A binder for this site on the LexA repressor faces a mixed chemical problem. Strand backbone, nonpolar side chains and charged groups lie close together, so covering the greasy parts also means finding partners for the polar groups that lose their water.

Target sequence: MQNKINEKQQKILDFLNEQIEKNGYPPSVREICNAVGFKSTSTVHSYLEKLRKQGLIQKDPSKPRALKVINNKKNSKTDEPKNIYSGKELVEVPIIGKVTAGQPILAVENIEDTFPLPLDFVQNSTVFMLRVQGDSMIEAGIFDNDYIVVKQQSTANNGDIVVALIDDEATVKTFYKEKGFIRLQPANKFYDPIIVRDNLSILGKVIGVFRKM

Starting minibinder, 65 residues: MRLRLKAQLIYPRYNPDGSITVVSLNIWVDDDGREYVEEETVTVRTMEEKKRAWFELIRRARARQ

The two are predicted to dock like this:
């Protein structure tokens, strides 16, 4: 096995280890891009693929954050985060930019960015965020360009708002299990429900909505 | 100090007594870029009331912007 890596590859590895220790999942592609000084996220994807092929990083579909912490980079306190979230402890939550069938949702290449959410909201759940496109859920208070906060789970109860993968495309709808099929109900009277008899994957349950102003 | 509404996180909390508390965390930012989190809540008993509380919290935050 050839483990000759350049300075950029080493910076990526160091950053990955630091962020996995801190957050329990790898950093976003954008965070890697910024940390190493690349101008394009496509360059980061190329480096990550090379590192994966060299065996220096791993994909584990069941344990996407299995890397062990090598060291702790937080050895300076020259500037405390001036986060005044009124005593709320925060956790960085991944924002998923690409949903790909057959891949773990929290794989490094899918994480576009991260965002802090209150720990007492997220608790022990595995949580991610997706940006909503479209208006099929406006009657549930979910608008175009909102970020939905999704608890990762493969099952749902009637009335849950879910993120579902149908034919490699993600959609957000209210889940109802009917006799012989699943109905994915829009929260917009101008949209028809989606009837699914097979090829449905539940990615998670929507537990909150984040809206930028 | 001037505060601008930067973002809003809205989520329901289901209480042991069967009530539902809709939480809105409003993230404000000042001219120096410092962020402040304000918590607003509405506690209700039904899913229909939860929906109304949800939209009310959106409206309140926007009205103060």
């Amino acid at each position: 096995m050839q483990n000759k890596i350049n300075e950029k590859q080493q910076k990526i590895l160091d950053f990955l280890n630091e962020q996995i220790e801190k957050n329990g999942y790898p950093p976003s592609v954008r965070e890697i891009c910024n940390a190493v000084g690349f101008k394009s996220t496509s360059t980061v994807h190329s480096y990550l693929e090379k590192l994966r092929k060299q065996g220096l990083i791993q994909k584990d579909p069941s344990k996407p954050r299995a890397l062990k912490v090598i060291n702790n980079k937080k050895n300076s306190k020259t500037d405390e985060p001036k986060n005044i979230y009124s005593g709320k402890e925060l956790v960085e939550v991944p924002i998923i930019g690409k949903v790909t069938a057959g891949q773990p949702i929290l794989a490094v290449e899918n994480i576009e960015d991260t965002f802090p959410l209150p720990l007492d909201f997220v608790q022990n759940s595995t949580v991610f965020m997706l940006r909503v496109q479209g208006d099929s859920m406006i009657e549930a208070g979910i608008f175009d360009n909102d970020y939905i906060v999704v608890k990762q789970q493969s099952t749902a109860n009637n009335g849950d708002i879910v993120v579902a993968l149908i034919d490699d495309e993600a959609t957000v709808k209210t889940f109802y299990k009917e006799k012989g099929f699943i109905r994915l109900q829009p929260a917009n009277k101008f949209y028809d429900p989606i009837i699914v008899r097979d090829n449905l994957s539940i990615l998670g349950k929507v537990i909150g909505v984040f809206r930028k102003m | 100090m001037r505060l601008r509404l930067k973002a809003q996180l809205i989520y329901p909390r289901y209480n042991p007594d069967g009530s539902i508390t809709v939480v809105s965390l409003n993230i404000w930012v000042d001219d120096d870029g410092r962020e402040y989190v304000e918590e607003e809540t509405v506690t209700v008993r039904t899913m229909e009331e939860k929906k109304r509380a949800w939209f009310e919290l959106i409206r309140r935050a926007r009205a103060r912007q």

The binder's first strand pairs with the target's last, with backbone hydrogen bonds from binder K6, Q8 and I10 to target M213, R211 and V209, respectively. Two more strands and a helix add side-chain contacts. All structures and binding changes here are computed, with nothing measured in the lab. Each step makes substitutions in the template, meaning the best design so far, and only an improvement replaces it.

## Step 1: L5Y and R62A

With L5Y and R62A, predicted binding improves. On the first strand, tyrosine rests against target M213 as leucine did. On the helix, alanine removes a positive charge near target R211 and makes no lasting contact itself. The binder also shifts, bringing its I10 against target V209 and its I58 against target G141. Neither substitution can be credited alone, and both enter the template.

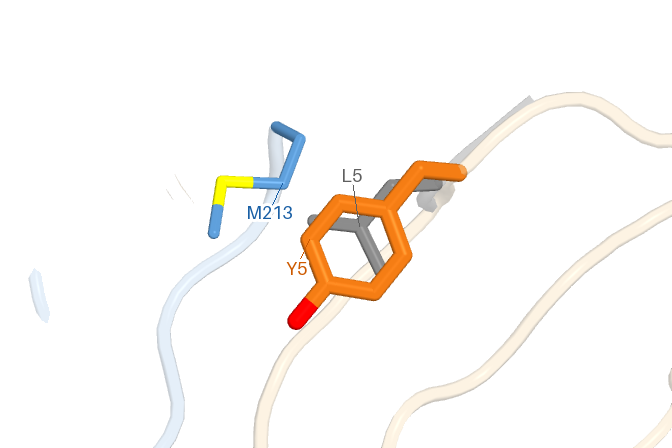
L5Y beside target M213, with the old binder overlaid on the new pose, the old side chain gray, the new one orange and the target blue. Here and below, any dashes link polar atoms that lie close in one sampled model; only those that persist from model to model count as bonds in the text.

## Step 2: P12E and I27L

The P12E and I27L variant's affinity is estimated to be lower than the template's. Position 12 only grazes target I207 as either proline or glutamate, while on the second strand, leucine loses isoleucine's faint contact with target F210. The binder moves, but such marginal contacts do not explain the loss.

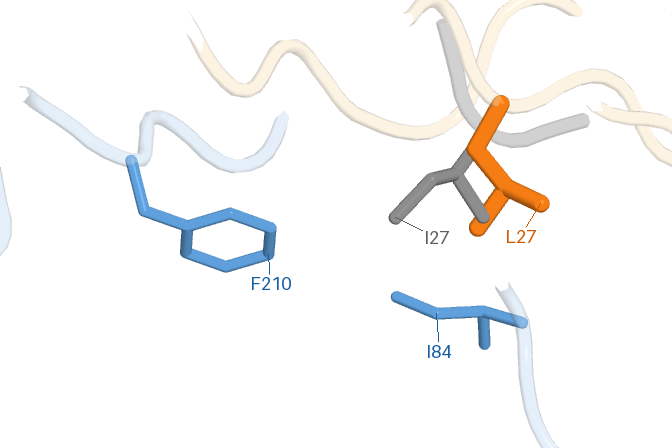
I27L with target I84 and F210.

## Step 3: F55Y

The F55Y variant, modelled with the target, is seemingly a weaker binder. This helix phenylalanine lies against target E139, A140 and G141. Tyrosine adds hydrogen bonds to the backbone of target I138 and G141, but loses A140 as the binder shifts. The new bonds may not repay the cost of stripping water from the hydroxyl and making room for it.

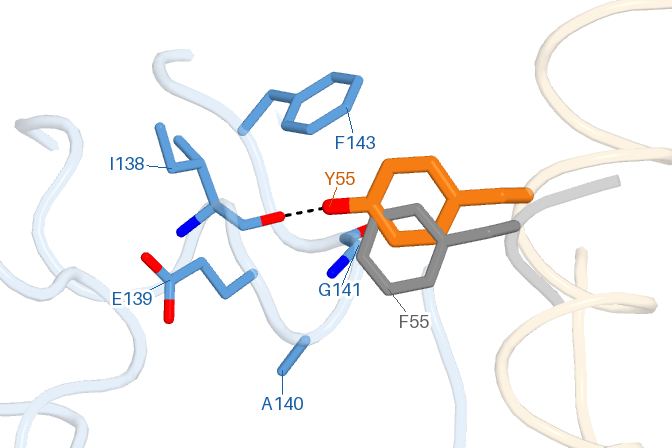
F55Y with target I138, E139, A140, G141 and F143.

## Step 4: F55E

The binder is changed by F55E, and a large predicted impairment follows. Glutamate keeps none of the ring's contacts with target E139, A140 and G141, and E139 may repel it. Together with the tyrosine result, this suggests that the patch prefers a nonpolar ring.

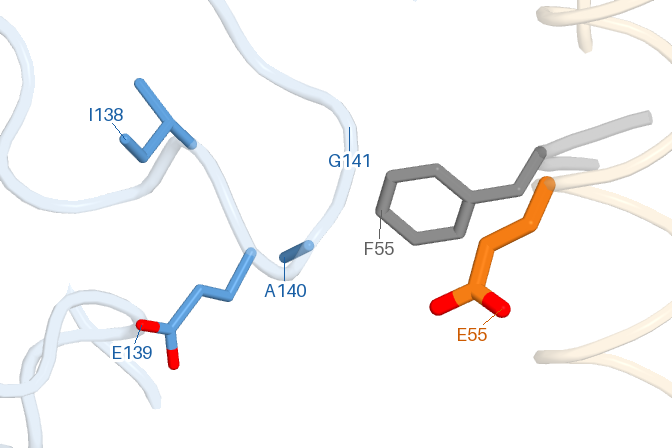
F55E with target I138, E139, A140 and G141.

## Step 5: Y11E and E35Y

For Y11E and E35Y, the prediction is reduced binding. Position 11 trades packing against target F121 for a salt bridge with target K205. Position 35, on the third strand, trades a salt bridge with target R65 for packing against target F115 and P116. The strand pairing also rearranges: binder K6 and Q8 lose their backbone bonds, and binder R4 takes over target M213. The new contacts may not make up for that disruption.

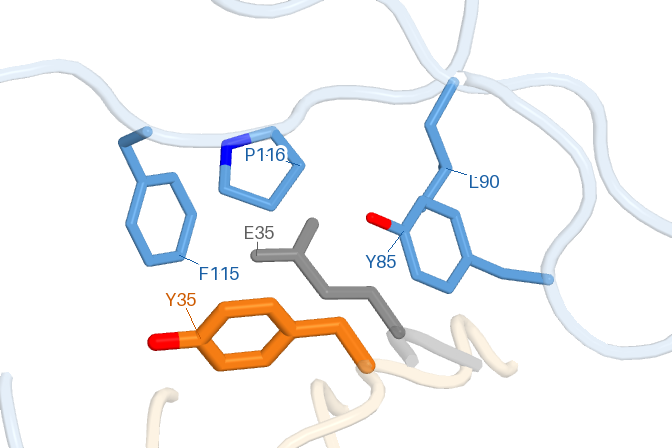
E35Y with target F115 and P116, the old binder overlaid on the new pose.

## Step 6: I10V and Y11H

The binder with I10V and Y11H is predicted to underperform the template by far. In the template, I10 both bonds to and leans against target V209, while Y11 meets target F121. The variant cannot be placed reliably, so its contacts are unknown. Both replacements offer less nonpolar surface, and either could be responsible.

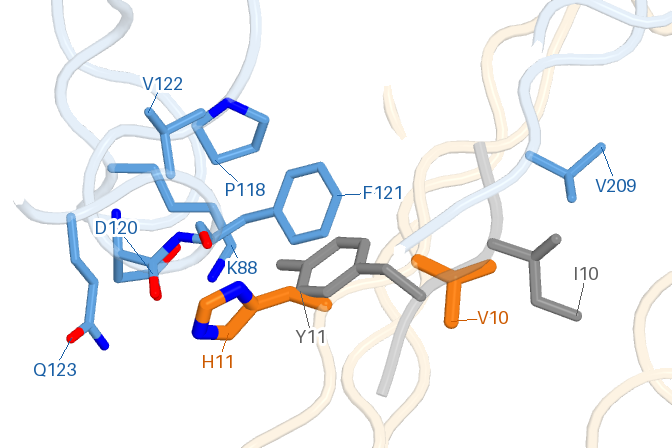
I10V and Y11H with target F121 and V209, the variant overlaid on the template's pose.

## Step 7: L9F and F55R

With L9F and F55R, predicted binding suffers greatly. On the first strand, leucine touches target L117, P118 and F210, whereas phenylalanine, in a shifted pose, reaches F115, L117, V209 and F210. Arginine gives up the helix's contacts with target E139, A140 and G141. That echoes F55E and could account for the drop, though L9F is not tested alone.

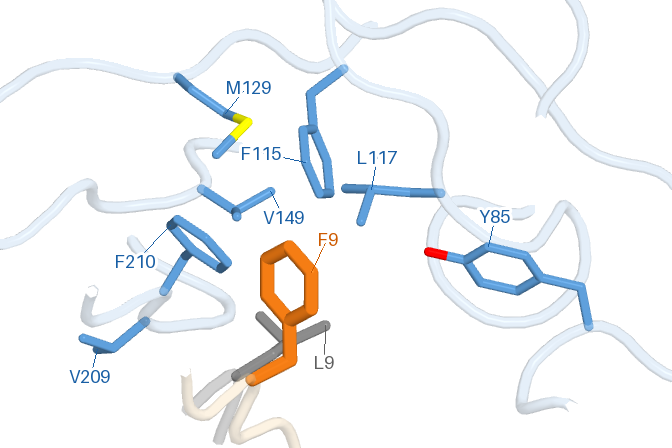
L9F with target F115, L117, V209 and F210.

## Step 8: Q8R and K51A

The Q8R and K51A variant's affinity is estimated to be far below the template's. Binder Q8 pairs through its backbone with target R211, and K51 on the helix just brushes target E139. No dependable arrangement emerges for the variant. Arginine might fit poorly beside the positive R211, but the two effects cannot be separated.

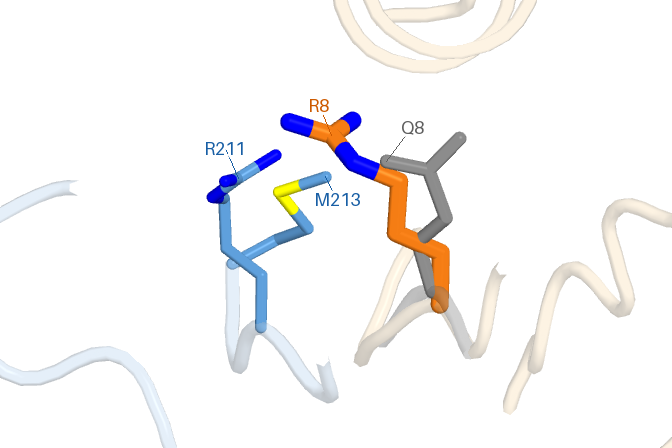
Q8R with target R211 and M213, the variant overlaid on the template's pose.

## Step 9: Q8W

The Q8W variant is, as modelled, a much weaker binder. Tryptophan could in principle keep glutamine's backbone bond to target R211, yet the binder's placement becomes uncertain. The side chain therefore seems to matter too, perhaps because a bulky group obstructs strand pairing.

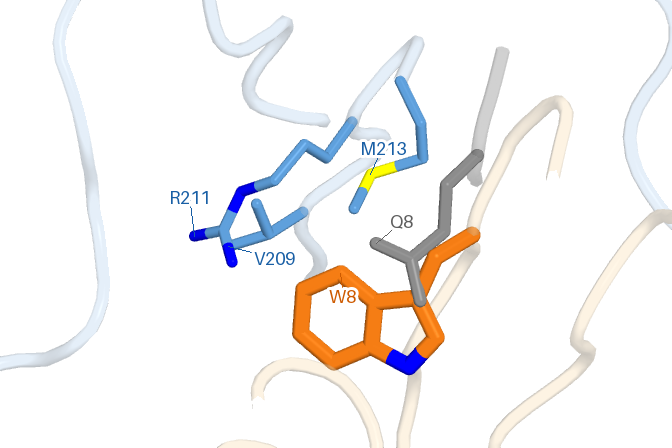
Q8W with target V209, R211 and M213.

## Step 10: E39H and I58E

The binder is changed by E39H and I58E, and the computed result is severe impairment. In the template, E39 on the third strand forms a salt bridge with target K88, and I58 on the helix sits against target G141 and F143. The variant has no trustworthy pose. Losing a charge pair and putting a charge on a nonpolar patch could both contribute.

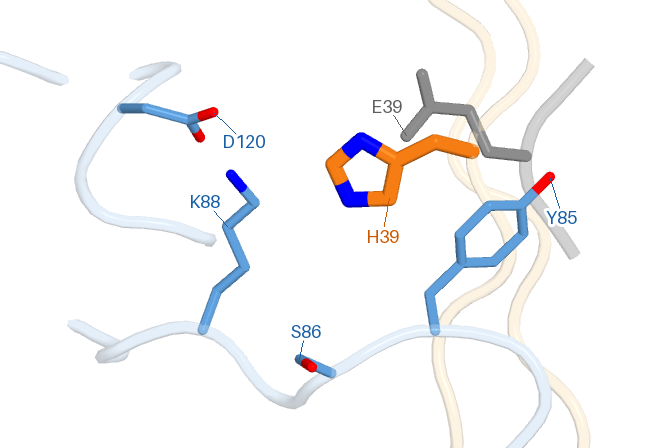
E39H with target Y85, S86, K88 and D120.

## Step 11: I10K and E35D

For I10K and E35D, the prediction is sharply reduced binding. The template's I10 contacts target V209 and its E35 pairs with target R65, but the variant's position is unresolved. Lysine brings charge into the paired strand, while aspartate keeps its charge with a shorter reach. Either might do the damage.

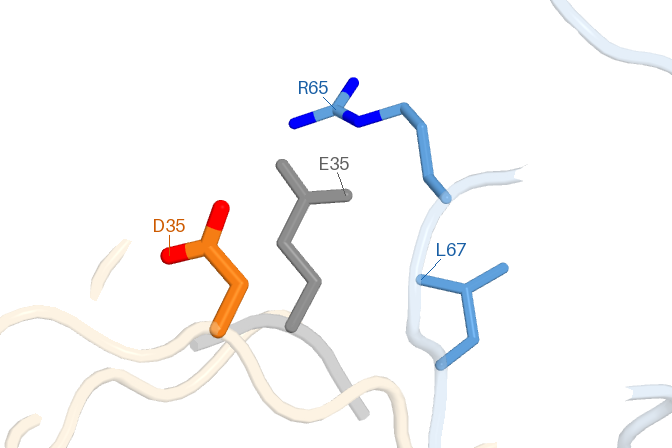
E35D with target R65 and L67, the variant overlaid on the template's pose.

## Step 12: Y5K and L9I

The binder with Y5K and L9I is expected to fall far short of the template. Lysine still lies against target M213, and isoleucine keeps target L117 and F210 while losing P118. Isoleucine branches closer to the backbone than leucine and may fit less well, but these small contact changes do not fully explain so large a drop.

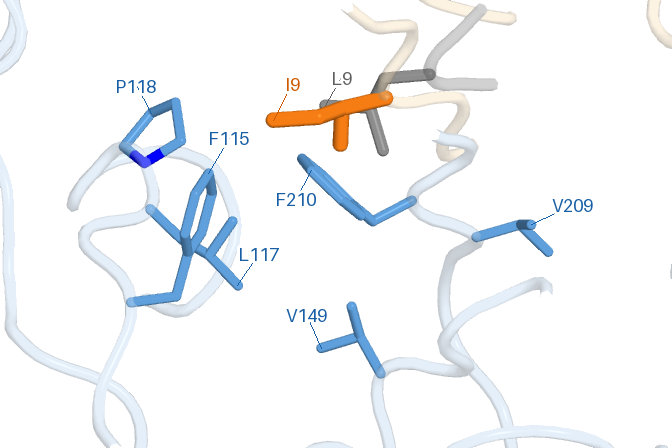
L9I with target L117, P118 and F210.

## Step 13: E39H

With E39H alone, predicted binding suffers. The salt bridge to target K88 disappears, the mostly neutral histidine finds no stable partner, and the binder shifts. The loss is milder than in step 10, which suggests that I58E adds harm of its own there.

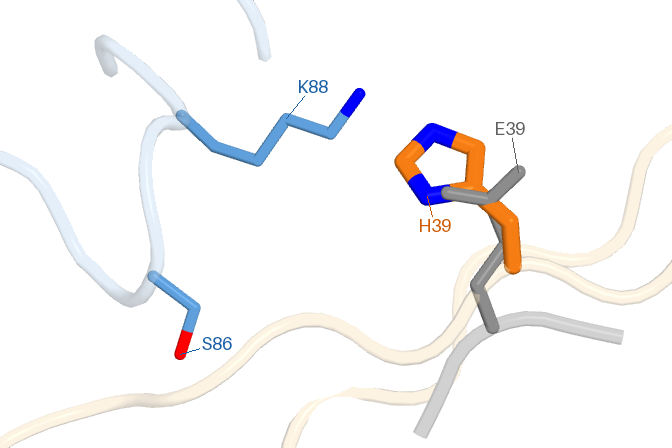
E39H with target S86 and K88.

## Step 14: I10M

The I10M variant's affinity is estimated to be higher than the template's. Methionine keeps the backbone bond to target V209, although isoleucine's packing on that residue is lost and the pose changes. A flexible, unbranched side chain may let the strands settle better, but the contacts show no clear cause. I10M joins the template.

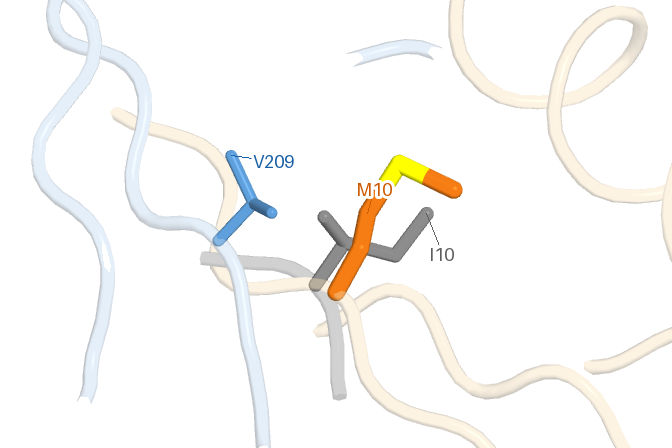
I10M with target V209.

## Step 15: V37W, K51R and A62R

The variant with V37W, K51R and A62R is, as modelled, a stronger binder. On the third strand, valine has no lasting contact, whereas the broad tryptophan ring reaches target Y85 and P118. Position 51 still only skims target E139. The restored R62 now lies against target F143, and in the shifted pose binder Q8 gains another hydrogen bond to target R211.

The added packing plausibly helps, though no substitution is isolated. Arginine leaves position 62 in one improvement and returns in another, so its value may depend on its surroundings. All three substitutions are carried forward.

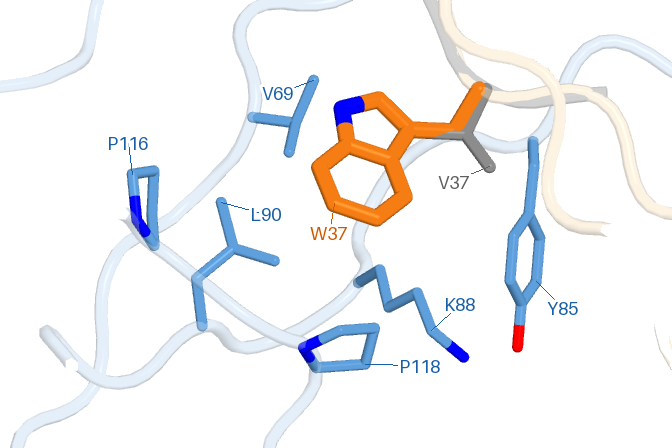
V37W with target Y85 and P118, the old binder overlaid on the new pose.

## Step 16: I27V

The binder is changed by I27V, with essentially no net effect on predicted binding. The shorter valine loses target F115, and as the binder moves, its L9 leaves target L117 and its R62 leaves target F143. The contacts do not explain why these losses are tolerated. The template keeps I27.

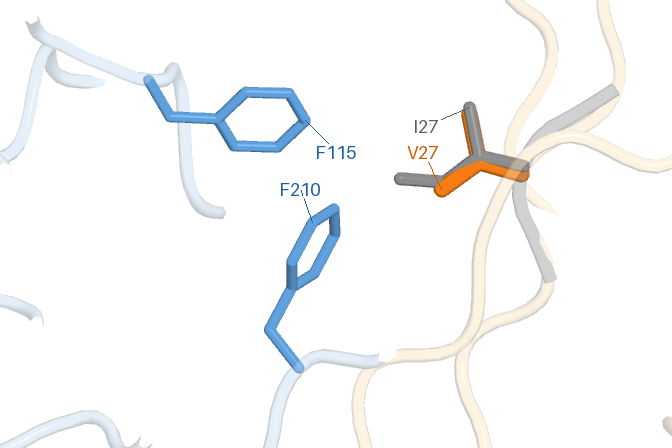
I27V with target F115 and F210.

## Step 17: R2E and L9K

For R2E and L9K, the prediction is greatly reduced binding. Binder R2 sits in a loop without a regular target partner, while L9 nestles among target L117, F121 and F210. The variant cannot be positioned with confidence. A charge in that nonpolar cluster is the likelier cause, though R2E may contribute.

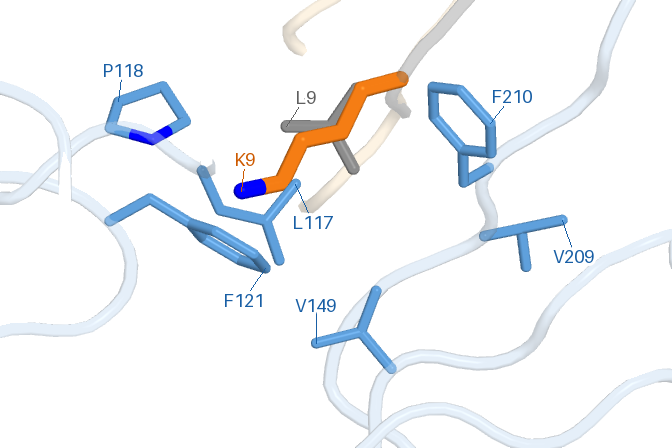
L9K with target L117, F121 and F210, the variant overlaid on the template's pose.

## Step 18: A7F, L9T and E35A

The binder with A7F, L9T and E35A is predicted to underperform the template by a wide margin. Phenylalanine keeps alanine's contact with target F210 and adds target Y25 and K212. Position 35, previously unengaged, grazes target G24 and I84, and the shifted binder brings its Q8 to target M213 and its E39 to target K88. Threonine, however, barely reaches the cluster that leucine fills, a loss that may outweigh all these additions.

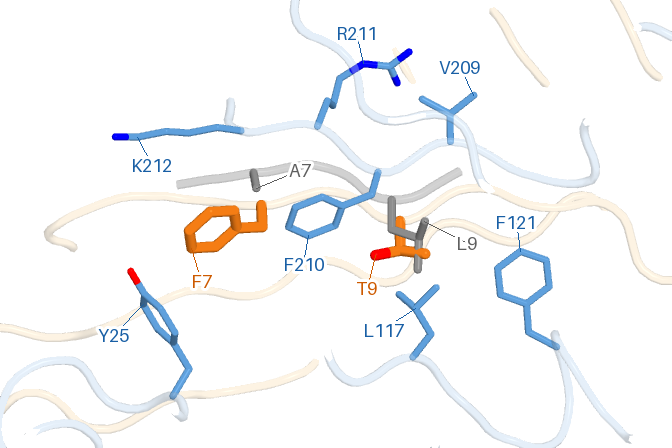
A7F and L9T with target Y25, L117, F121, F210 and K212.

## What the target asks of a binder

The best design is the template from step 15, which is predicted to bind far better than the start. It carries L5Y, I10M, V37W and K51R, with position 62 back to arginine.

Final sequence: MRLRYKAQLMYPRYNPDGSITVVSLNIWVDDDGREYWEEETVTVRTMEEKRRAWFELIRRARARQ

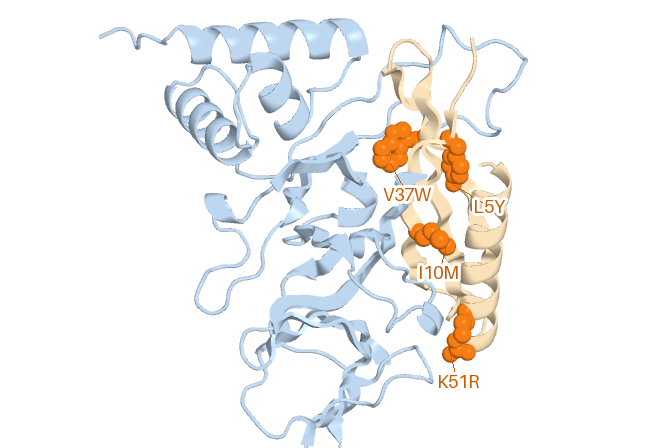
The final complex, with the target pale blue, the binder pale orange and side chains that differ from the start as orange spheres.

The predictions favor intact backbone pairing from binder positions 6, 8 and 10 to target M213, R211 and V209. Along that strand they prefer glutamine at 8, methionine over isoleucine at 10, and leucine at 9 facing target L117, F121 and F210. Every replacement of L9 fares far worse, though always alongside other substitutions. Tyrosines at 5 and 11 cover target M213 and F121.

Around the strand, the favored design relies largely on nonpolar packing. Binder L25 and W37 meet target Y85 and P118, while W54, F55 and I58 gather around target G141, with phenylalanine the best residue tried at 55.

The predictions argue against polar groups at 55 and bulk at 8 and, less directly, against charge at 9, 10 or 58. They also caution against judging a substitution by the contacts it adds, since variants that gain contacts while disturbing the strand pairing or the packing at 9 or 55 are modelled to bind worse.